Client: How does a nanobody grip a site that mixes charged side chains, hydrophobic patches and strand backbone? The target is a MarR-family transcriptional regulator from Pseudomonas.

Target: MEAFFFGYQAFTAKADEMLERRGLSRVHQRIVFFIGRYPDLSVKELLDRLGVSKQALNMPLRQLTEMGLVQGVASPTDKRKRLLCLTPDGTSLEESLRREQVKLLQKAFAQAGEAAVDGWMAVNRALGDSRQA

Starting nanobody: QVQLVESGGGLVQAGGSLRLSCAASGFISSDGIMHWYRQAPGKEREWVAAIVLEDGRTHYADSVKGRFTISRDNAKNTVYLQMNSLKPEDTAVYYCNVFNWEDDEIGDNYWGQGTQVTVSS

A model of the two together, with the target as the first chain:
């Protein structure tokens, strides 16, 4: 349990520093990640993927829109439905954060070896599936 | 419903300045955000600047920081974009946008018709 906790802290440390300089946090990173990953994402779909309440999402999402990182667009098939997308600045932020986390993982993977990486992936997928159940 | 009318576009030489206006009518929540976007021919619409109506906080795209200033006049329900040191790549149709919040949620999104800005070399 201790290794999982400190591993997560190490994984997020550089990204947290980058976010803090902008007055942002891990929840903002998760929001921009899902919006960038899934084109045409609605607010309801974002809530489902994040696993958070609407009230927990509203303030972070508002902050991202105020800072020009996220914008809303009308659905091409239903003009009353709003879809989320990243602005160019939002895309740059998401890409730079992800790049730093990939660097850390690549170093850790090289140190731990392939069998350990496979085991780590299997455990994390099992944990992720139980969250969706 | 909100109606937005942009004005102040035109032709200007590189290095020049223009001031765009966006006059809003209808209800805009006190938590609303007014944005400027632009769209050059053959490109996707690009965010430029924002002002939060409640407290006047402003935000800018990196491409315009230091050159453009968004401001507002609450008495006239009008938002401005002062564009200085204009470059040919600033040539676009500029759109005003209002992003309302409703009961602490993402609300309606309203667009103006756009105003053309052309920057010649």
């Amino acid at each position: 349990m201790e290794a999982f906790f400190f591993g997560y802290q190490a994984f997020t440390a550089k990204a947290d520093e980058m976010l803090e300089r902008r007055g942002l946090s891990r929840v903002h990173q998760r929001i921009v990640f899902f919006i960038g990953r899934y084109p045409d994402l609605s607010v309801k779909e974002l809530l489902d993927r994040l696993g958070v309440s609407k009230q927990a999402l509203n303030m972070p999402l508002r902050q991202l829109t105020e800072m020009g990182l996220v914008q809303g667009v009308a659905s091409p098939t239903d003009k009353r439905k709003r879809l989320l997308c990243l602005t160019p600045d939002g895309t740059s932020l998401e890409e730079s954060l992800r790049r730093e986390q990939v660097k850390l993982l690549q170093k850790a993977f090289a140190q731990a070896g392939e069998a350990a990486v496979d085991g780590w992936m299997a455990v994390n997928r099992a944990l992720g599936d139980s969250r969706q159940a | 419903q909100v109606q937005l009318v942009e004005s102040g576009g035109g032709l200007v030489q590189a290095g020049g300045s223009l001031r765009l206006s966006c006059a809003a009518s209808g209800f805009i929540s006190s938590d609303g955000i007014m944005h400027w976007y632009r769209q050059a021919p053959g490109k996707e619409r690009e965010w430029v600047a924002a002002i939060v109506l409640e407290d006047g906080r402003t935000h800018y795209a990196d491409s315009v920081k230091g050159r453009f200033t968004i401001s507002r006049d609450n008495a006239k329900n009008t938002v401005y974009l002062q564009m200085n040191s204009l470059k040919p790549e600033d040539t676009a149709v500029y759109y005003c946008n209002v992003f309302n919040w409703e009961d602490d949620e993402i609300g309606d999104n309203y667009w103006g018709q756009g105003t053309q800005v052309t920057v010649s070399s």

Consultant: Charges need partners, hydrophobic patches need cover, and polar groups that lose water need hydrogen bonds. Every structure and binding effect here is predicted, not measured. Numbering runs sequentially along each chain, without an antibody scheme, and each variant builds on the reference, the best design so far.

Client: What about mutating the binder's aspartate 31 to tryptophan in CDR1, with tryptophan 101 to tyrosine and aspartate 104 to asparagine in CDR3?

Consultant: That variant is expected to be a weaker binder. Originally, Asp31 makes a backbone hydrogen bond to target Arg62, and Trp101 rests on target Leu61 and Arg62. No reliable pose emerges, and no single mutation can be blamed.

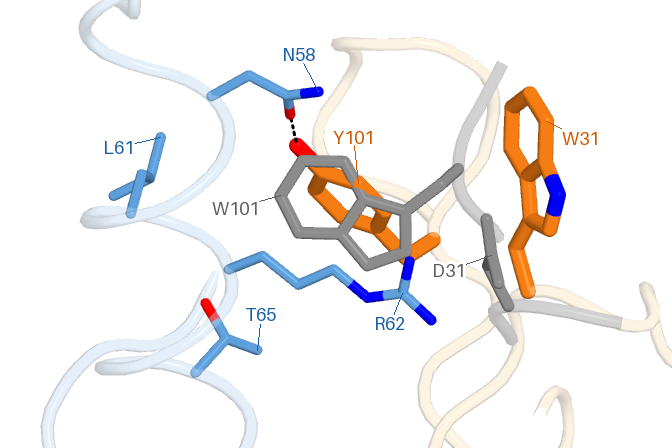
Tryptophan 101 to tyrosine and aspartate 31 to tryptophan near target Leu61 and Arg62, with old side chains gray, new ones orange and target residues blue. Throughout, dashed lines are the polar contacts of just the one model drawn; some don't hold up in repeat predictions, and the text doesn't count them.

Client: And glutamate 54 to threonine, in CDR2?

Consultant: This is expected to be a stronger binder and becomes the reference. Glu54 only grazes target Arg62, and threonine makes no lasting contact, so the contacts don't explain the gain.

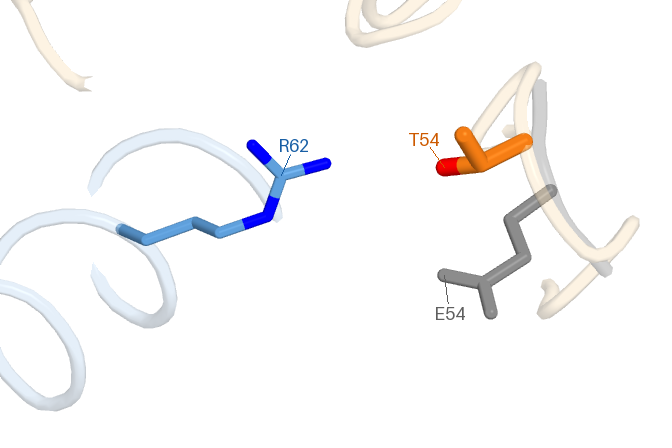
Glutamate 54 to threonine beside target Arg62.

Client: Isoleucine 28 to threonine, phenylalanine 99 to glutamate and tryptophan 101 to phenylalanine?

Consultant: Expect a much weaker binder, with no dependable pose. Ile28 in CDR1 has no stable contact, but Phe99 in CDR3 covers target Thr65 and Gln71, beside Trp101. Burying a charge there could be costly, though that mutation isn't isolated.

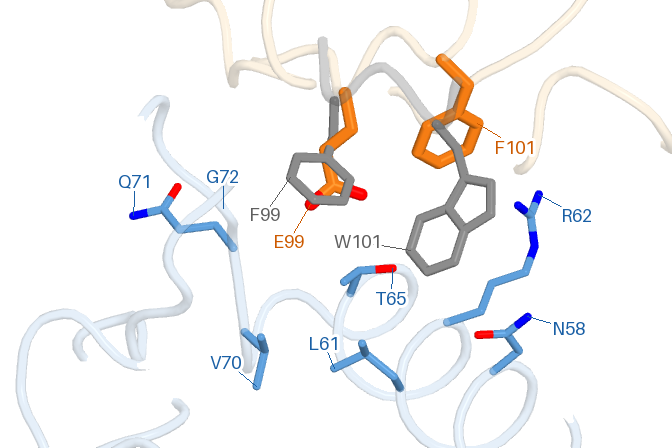
Tryptophan 101 to phenylalanine and phenylalanine 99 to glutamate, overlaid on the reference pose near target Arg62, Thr65 and Gln71.

Client: Arginine 57 to asparagine, phenylalanine 99 to isoleucine and aspartate 108 to threonine?

Consultant: This too is expected to be a much weaker binder, and its placement is uncertain. It removes the charges behind salt bridges from Arg57 in CDR2 to target Glu66 and from Asp108 in CDR3 to target Arg82, while replacing the ring against Thr65.

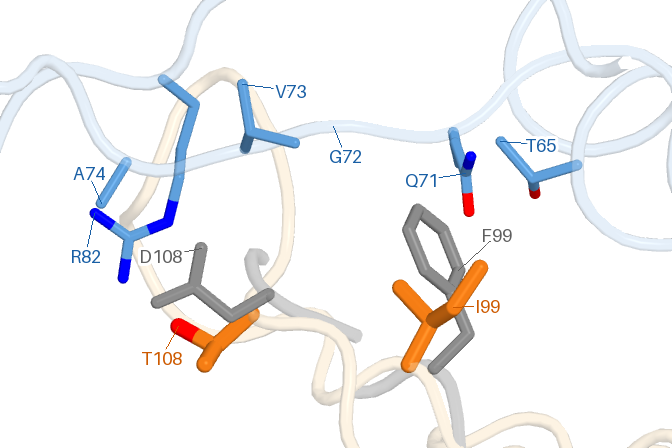
Phenylalanine 99 to isoleucine and aspartate 108 to threonine, overlaid on the reference pose near target Thr65 and Arg82.

Client: Valine 52 to serine, aspartate 104 to asparagine and isoleucine 106 to leucine?

Consultant: A much weaker binder is expected. In the reference, Val52 in CDR2 leans on target Glu66, and Ile106 in CDR3 on target Arg82 and Leu84. Changing their shapes may spoil the fit, but no trustworthy pose shows how.

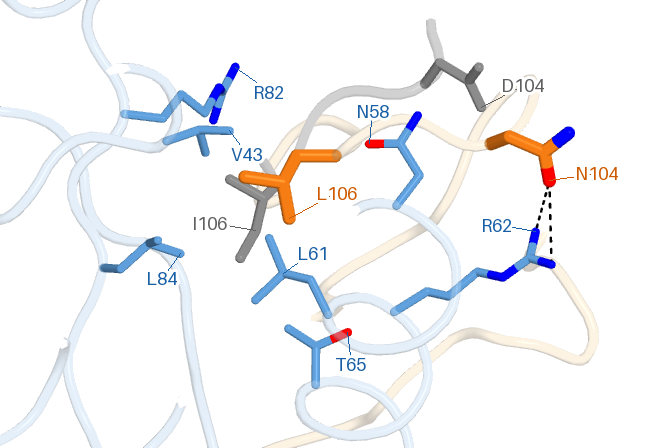
Isoleucine 106 to leucine and aspartate 104 to asparagine near target Asn58, Arg82 and Leu84.

Client: Asparagine 109 to serine, in CDR3?

Consultant: It is expected to be a weaker binder. Asn109 hydrogen-bonds to target Gln71 and the Gly72 backbone, which the shorter serine apparently cannot reach. New contacts from binder Asp104 to target Asn58 and binder Glu105 to target Lys54 don't compensate.

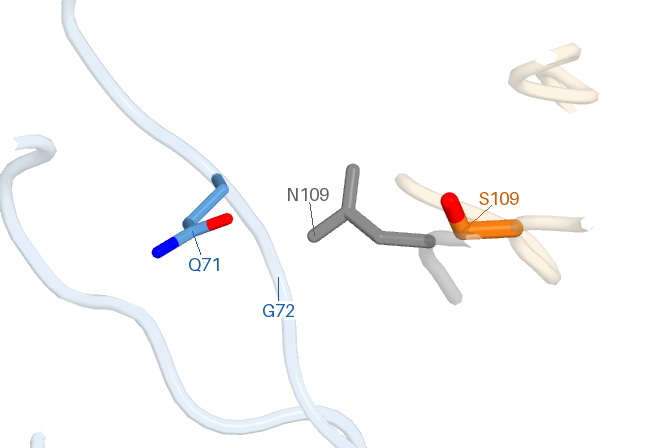
Asparagine 109 to serine beside target Gln71 and Gly72.

Client: Valine 52 to alanine, alone?

Consultant: The expectation is a much weaker binder, without a credible pose. Trimming valine probably removes support against target Glu66 that this reference needs.

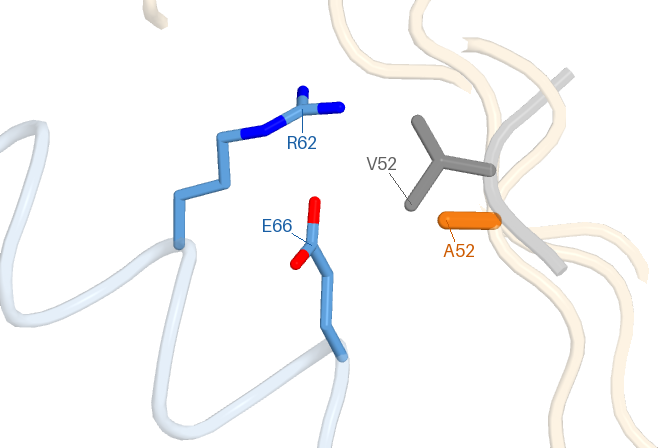
Valine 52 to alanine near target Arg62 and Glu66.

Client: Aspartate 104 to tyrosine?

Consultant: That is expected to be a weaker binder. Aspartate just brushes target Lys54 and Asn58, whereas tyrosine packs against both. The added contact may not repay losing a negative charge near lysine.

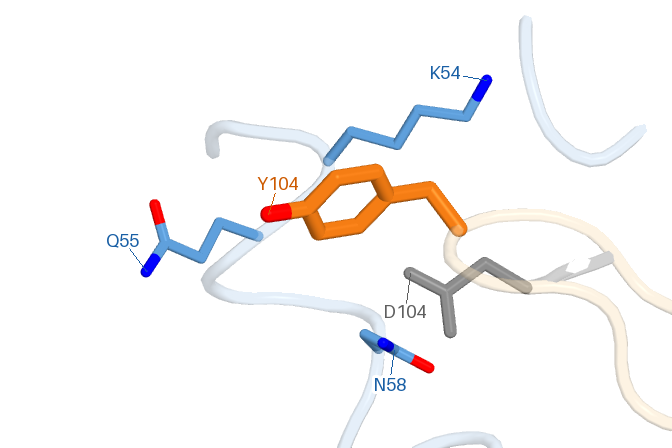
Aspartate 104 to tyrosine near target Lys54 and Asn58.

Client: Asparagine 109 to leucine?

Consultant: Expect a much weaker binder, with no settled pose. Leucine is similar in size, but its side chain cannot replace the hydrogen bonds to target Gln71 and Gly72.

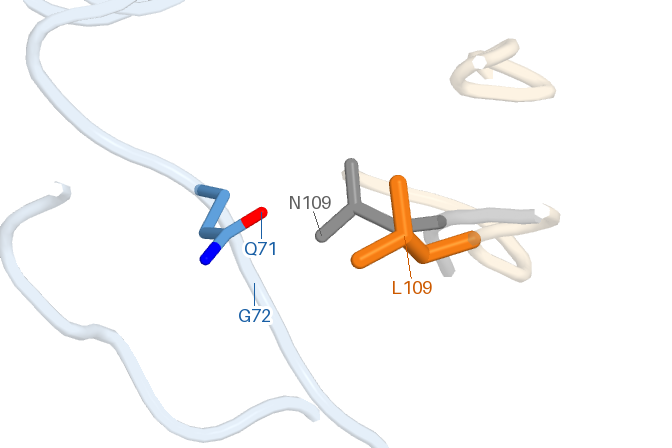
Asparagine 109 to leucine, overlaid on the reference pose beside target Gln71 and Gly72.

Client: Valine 52 to alanine, phenylalanine 99 to glutamine and glycine 107 to leucine?

Consultant: This is expected to be a much stronger binder, and all three mutations enter the reference. Gln99 trades ring packing for a hydrogen bond to the target's Gly72 backbone. Leu107 in CDR3 lightly touches target Gly72, Val73 and Arg82, while Ala52 skims Arg62 and Glu66. Binder Ile33 and Glu105 gain packing on target Arg62 and Lys54, respectively. Since Ala52 hurts alone, its effect seems to depend on context, and no one mutation earns the credit.

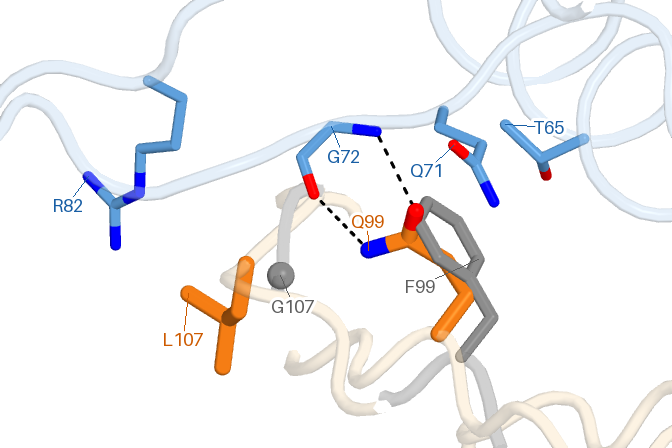
Phenylalanine 99 to glutamine and glycine 107 to leucine near target Gln71, Gly72 and Arg82.

Client: Isoleucine 33 to threonine, aspartate 104 to serine and isoleucine 106 to valine?

Consultant: A much weaker binder is expected, with its position unresolved. Ile33 in CDR1 covers target Arg62, Thr65 and Glu66, Asp104 meets Asn58, and Ile106 meets Gly72 and Leu84. Shrinking all three plausibly leaves gaps.

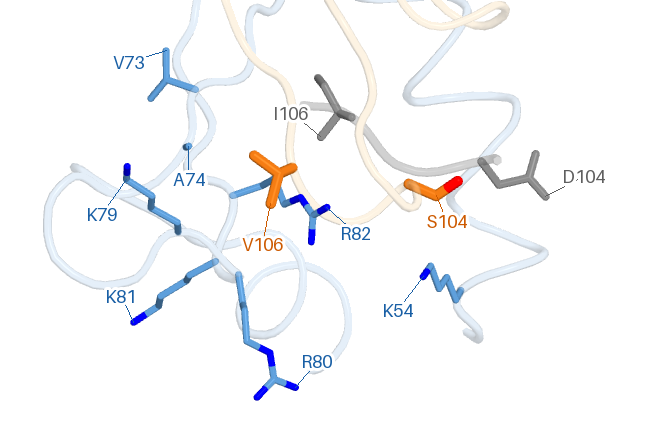
Isoleucine 106 to valine and aspartate 104 to serine, overlaid on the reference pose near target Lys54, Val73 and Arg82.

Client: Tryptophan 101 to phenylalanine, alone?

Consultant: It is expected to be a comparable binder, so the reference stands. The smaller ring loses target Leu61 but keeps Arg62 and Thr65, and binder Gln99 gains packing on Thr65. Phenylalanine appears sufficient here.

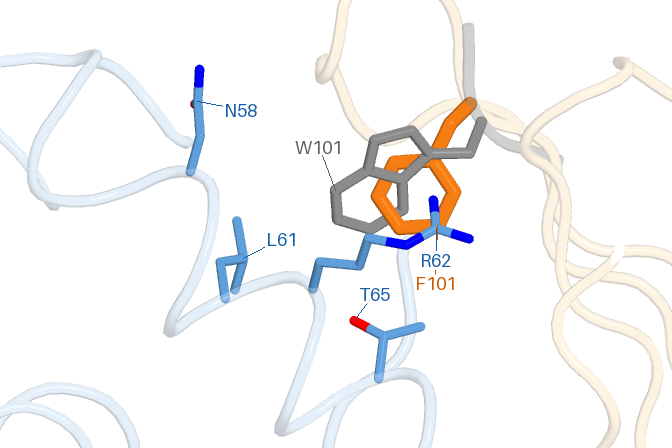
Tryptophan 101 to phenylalanine near target Leu61, Arg62 and Thr65.

Client: Asparagine 109 to valine?

Consultant: This is expected to be a much weaker binder. Valine sits against target Gly72 without asparagine's hydrogen bonds, including the one between backbones. Binder His35 and Trp47 also lose hydrogen bonds to target Thr65 and Asp89, suggesting a wider shift.

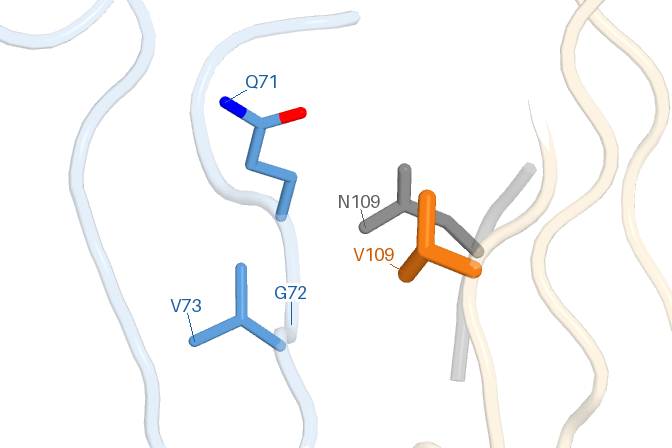
Asparagine 109 to valine beside target Gly72 and Val73.

Client: Histidine 35 to tyrosine, in CDR1?

Consultant: Expect a much weaker binder. Both residues hydrogen-bond to the target's Thr65 backbone, but tyrosine packs on Thr65 instead of Glu66. Binder Asn97 gains a hydrogen bond to target Gln71, while Glu105 loses packing on Lys54. The larger ring may displace the nanobody.

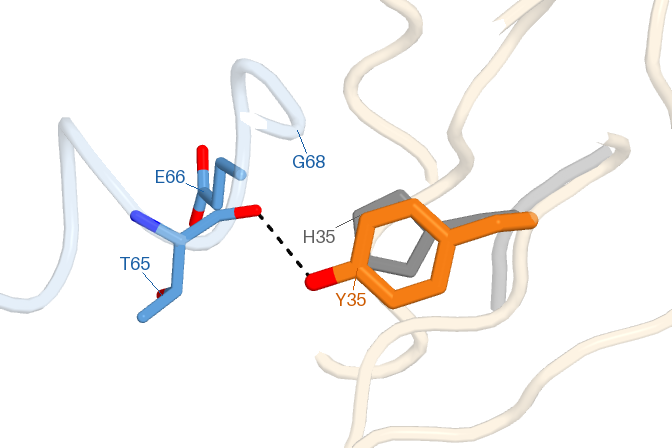
Histidine 35 to tyrosine near target Thr65 and Glu66.

Client: Glutamine 99 to threonine?

Consultant: The variant is expected to be a weaker binder. Threonine seems too short to bond to target Gly72 and only grazes Thr65. Binder Leu107 gains packing on target Arg82, but His35 loses its bond to Thr65 and Ile106 leaves Leu84.

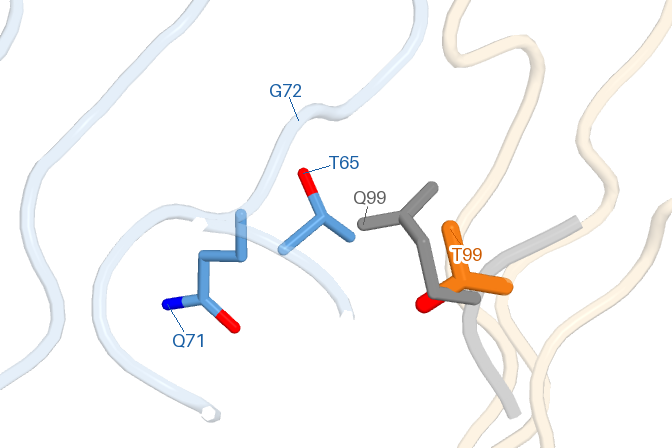
Glutamine 99 to threonine near target Thr65 and Gly72.

Client: Isoleucine 33 to threonine, aspartate 104 to tyrosine and aspartate 108 to asparagine?

Consultant: A much weaker binder is expected, lacking a convincing pose. The mutations alter Ile33's hydrophobic cover and neutralize both aspartates, including Asp108, which now lies against target Val73 and Ala74. Their effects cannot be separated.

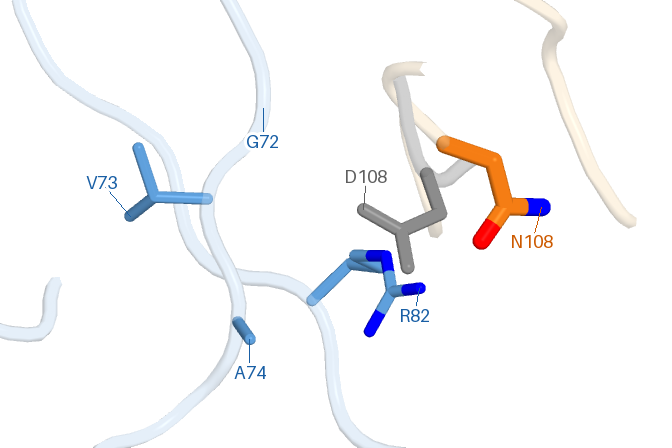
Aspartate 108 to asparagine near target Val73, Ala74 and Arg82.

Client: Which design is best overall?

Consultant: The one with Ala52, Thr54, Gln99 and Leu107. It is expected to be a much stronger binder than the start, though its modelled interface is only moderately certain.

Final nanobody: QVQLVESGGGLVQAGGSLRLSCAASGFISSDGIMHWYRQAPGKEREWVAAIALTDGRTHYADSVKGRFTISRDNAKNTVYLQMNSLKPEDTAVYYCNVQNWEDDEILDNYWGQGTQVTVSS

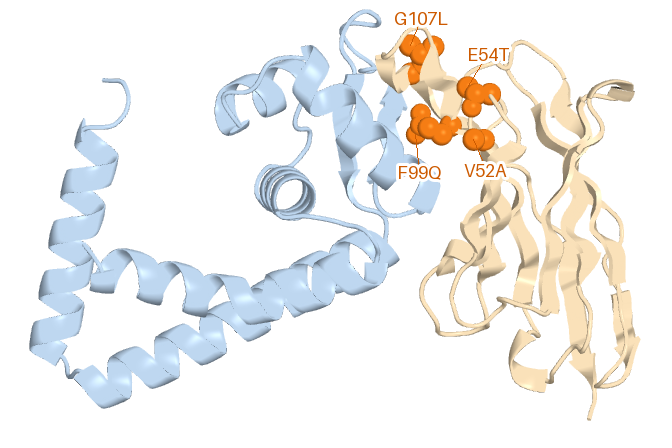
The final complex, target pale blue and binder pale orange, with changed side chains as orange spheres.

Client: So what does this target want?

Consultant: The predictions favor neutral amides at binder positions 99 and 109, hydrogen-bonding to the target's Gly72 backbone. Against the target's helical residues Arg62, Thr65 and Glu66, they favor histidine at 35 and tryptophan or phenylalanine at 101. They also prefer threonine to glutamate at 54, and support alanine at 52 only alongside Gln99 and Leu107.

The best model retains hydrophobic packing from Ile33, Trp47 and Ile106, plus salt bridges from Arg57 to target Glu66 and Glu105 to target Lys54, though none is tested alone. The predictions argue against serine or hydrophobic residues at 109, threonine at 99, and tyrosine at 35 or 104, even where it adds contact.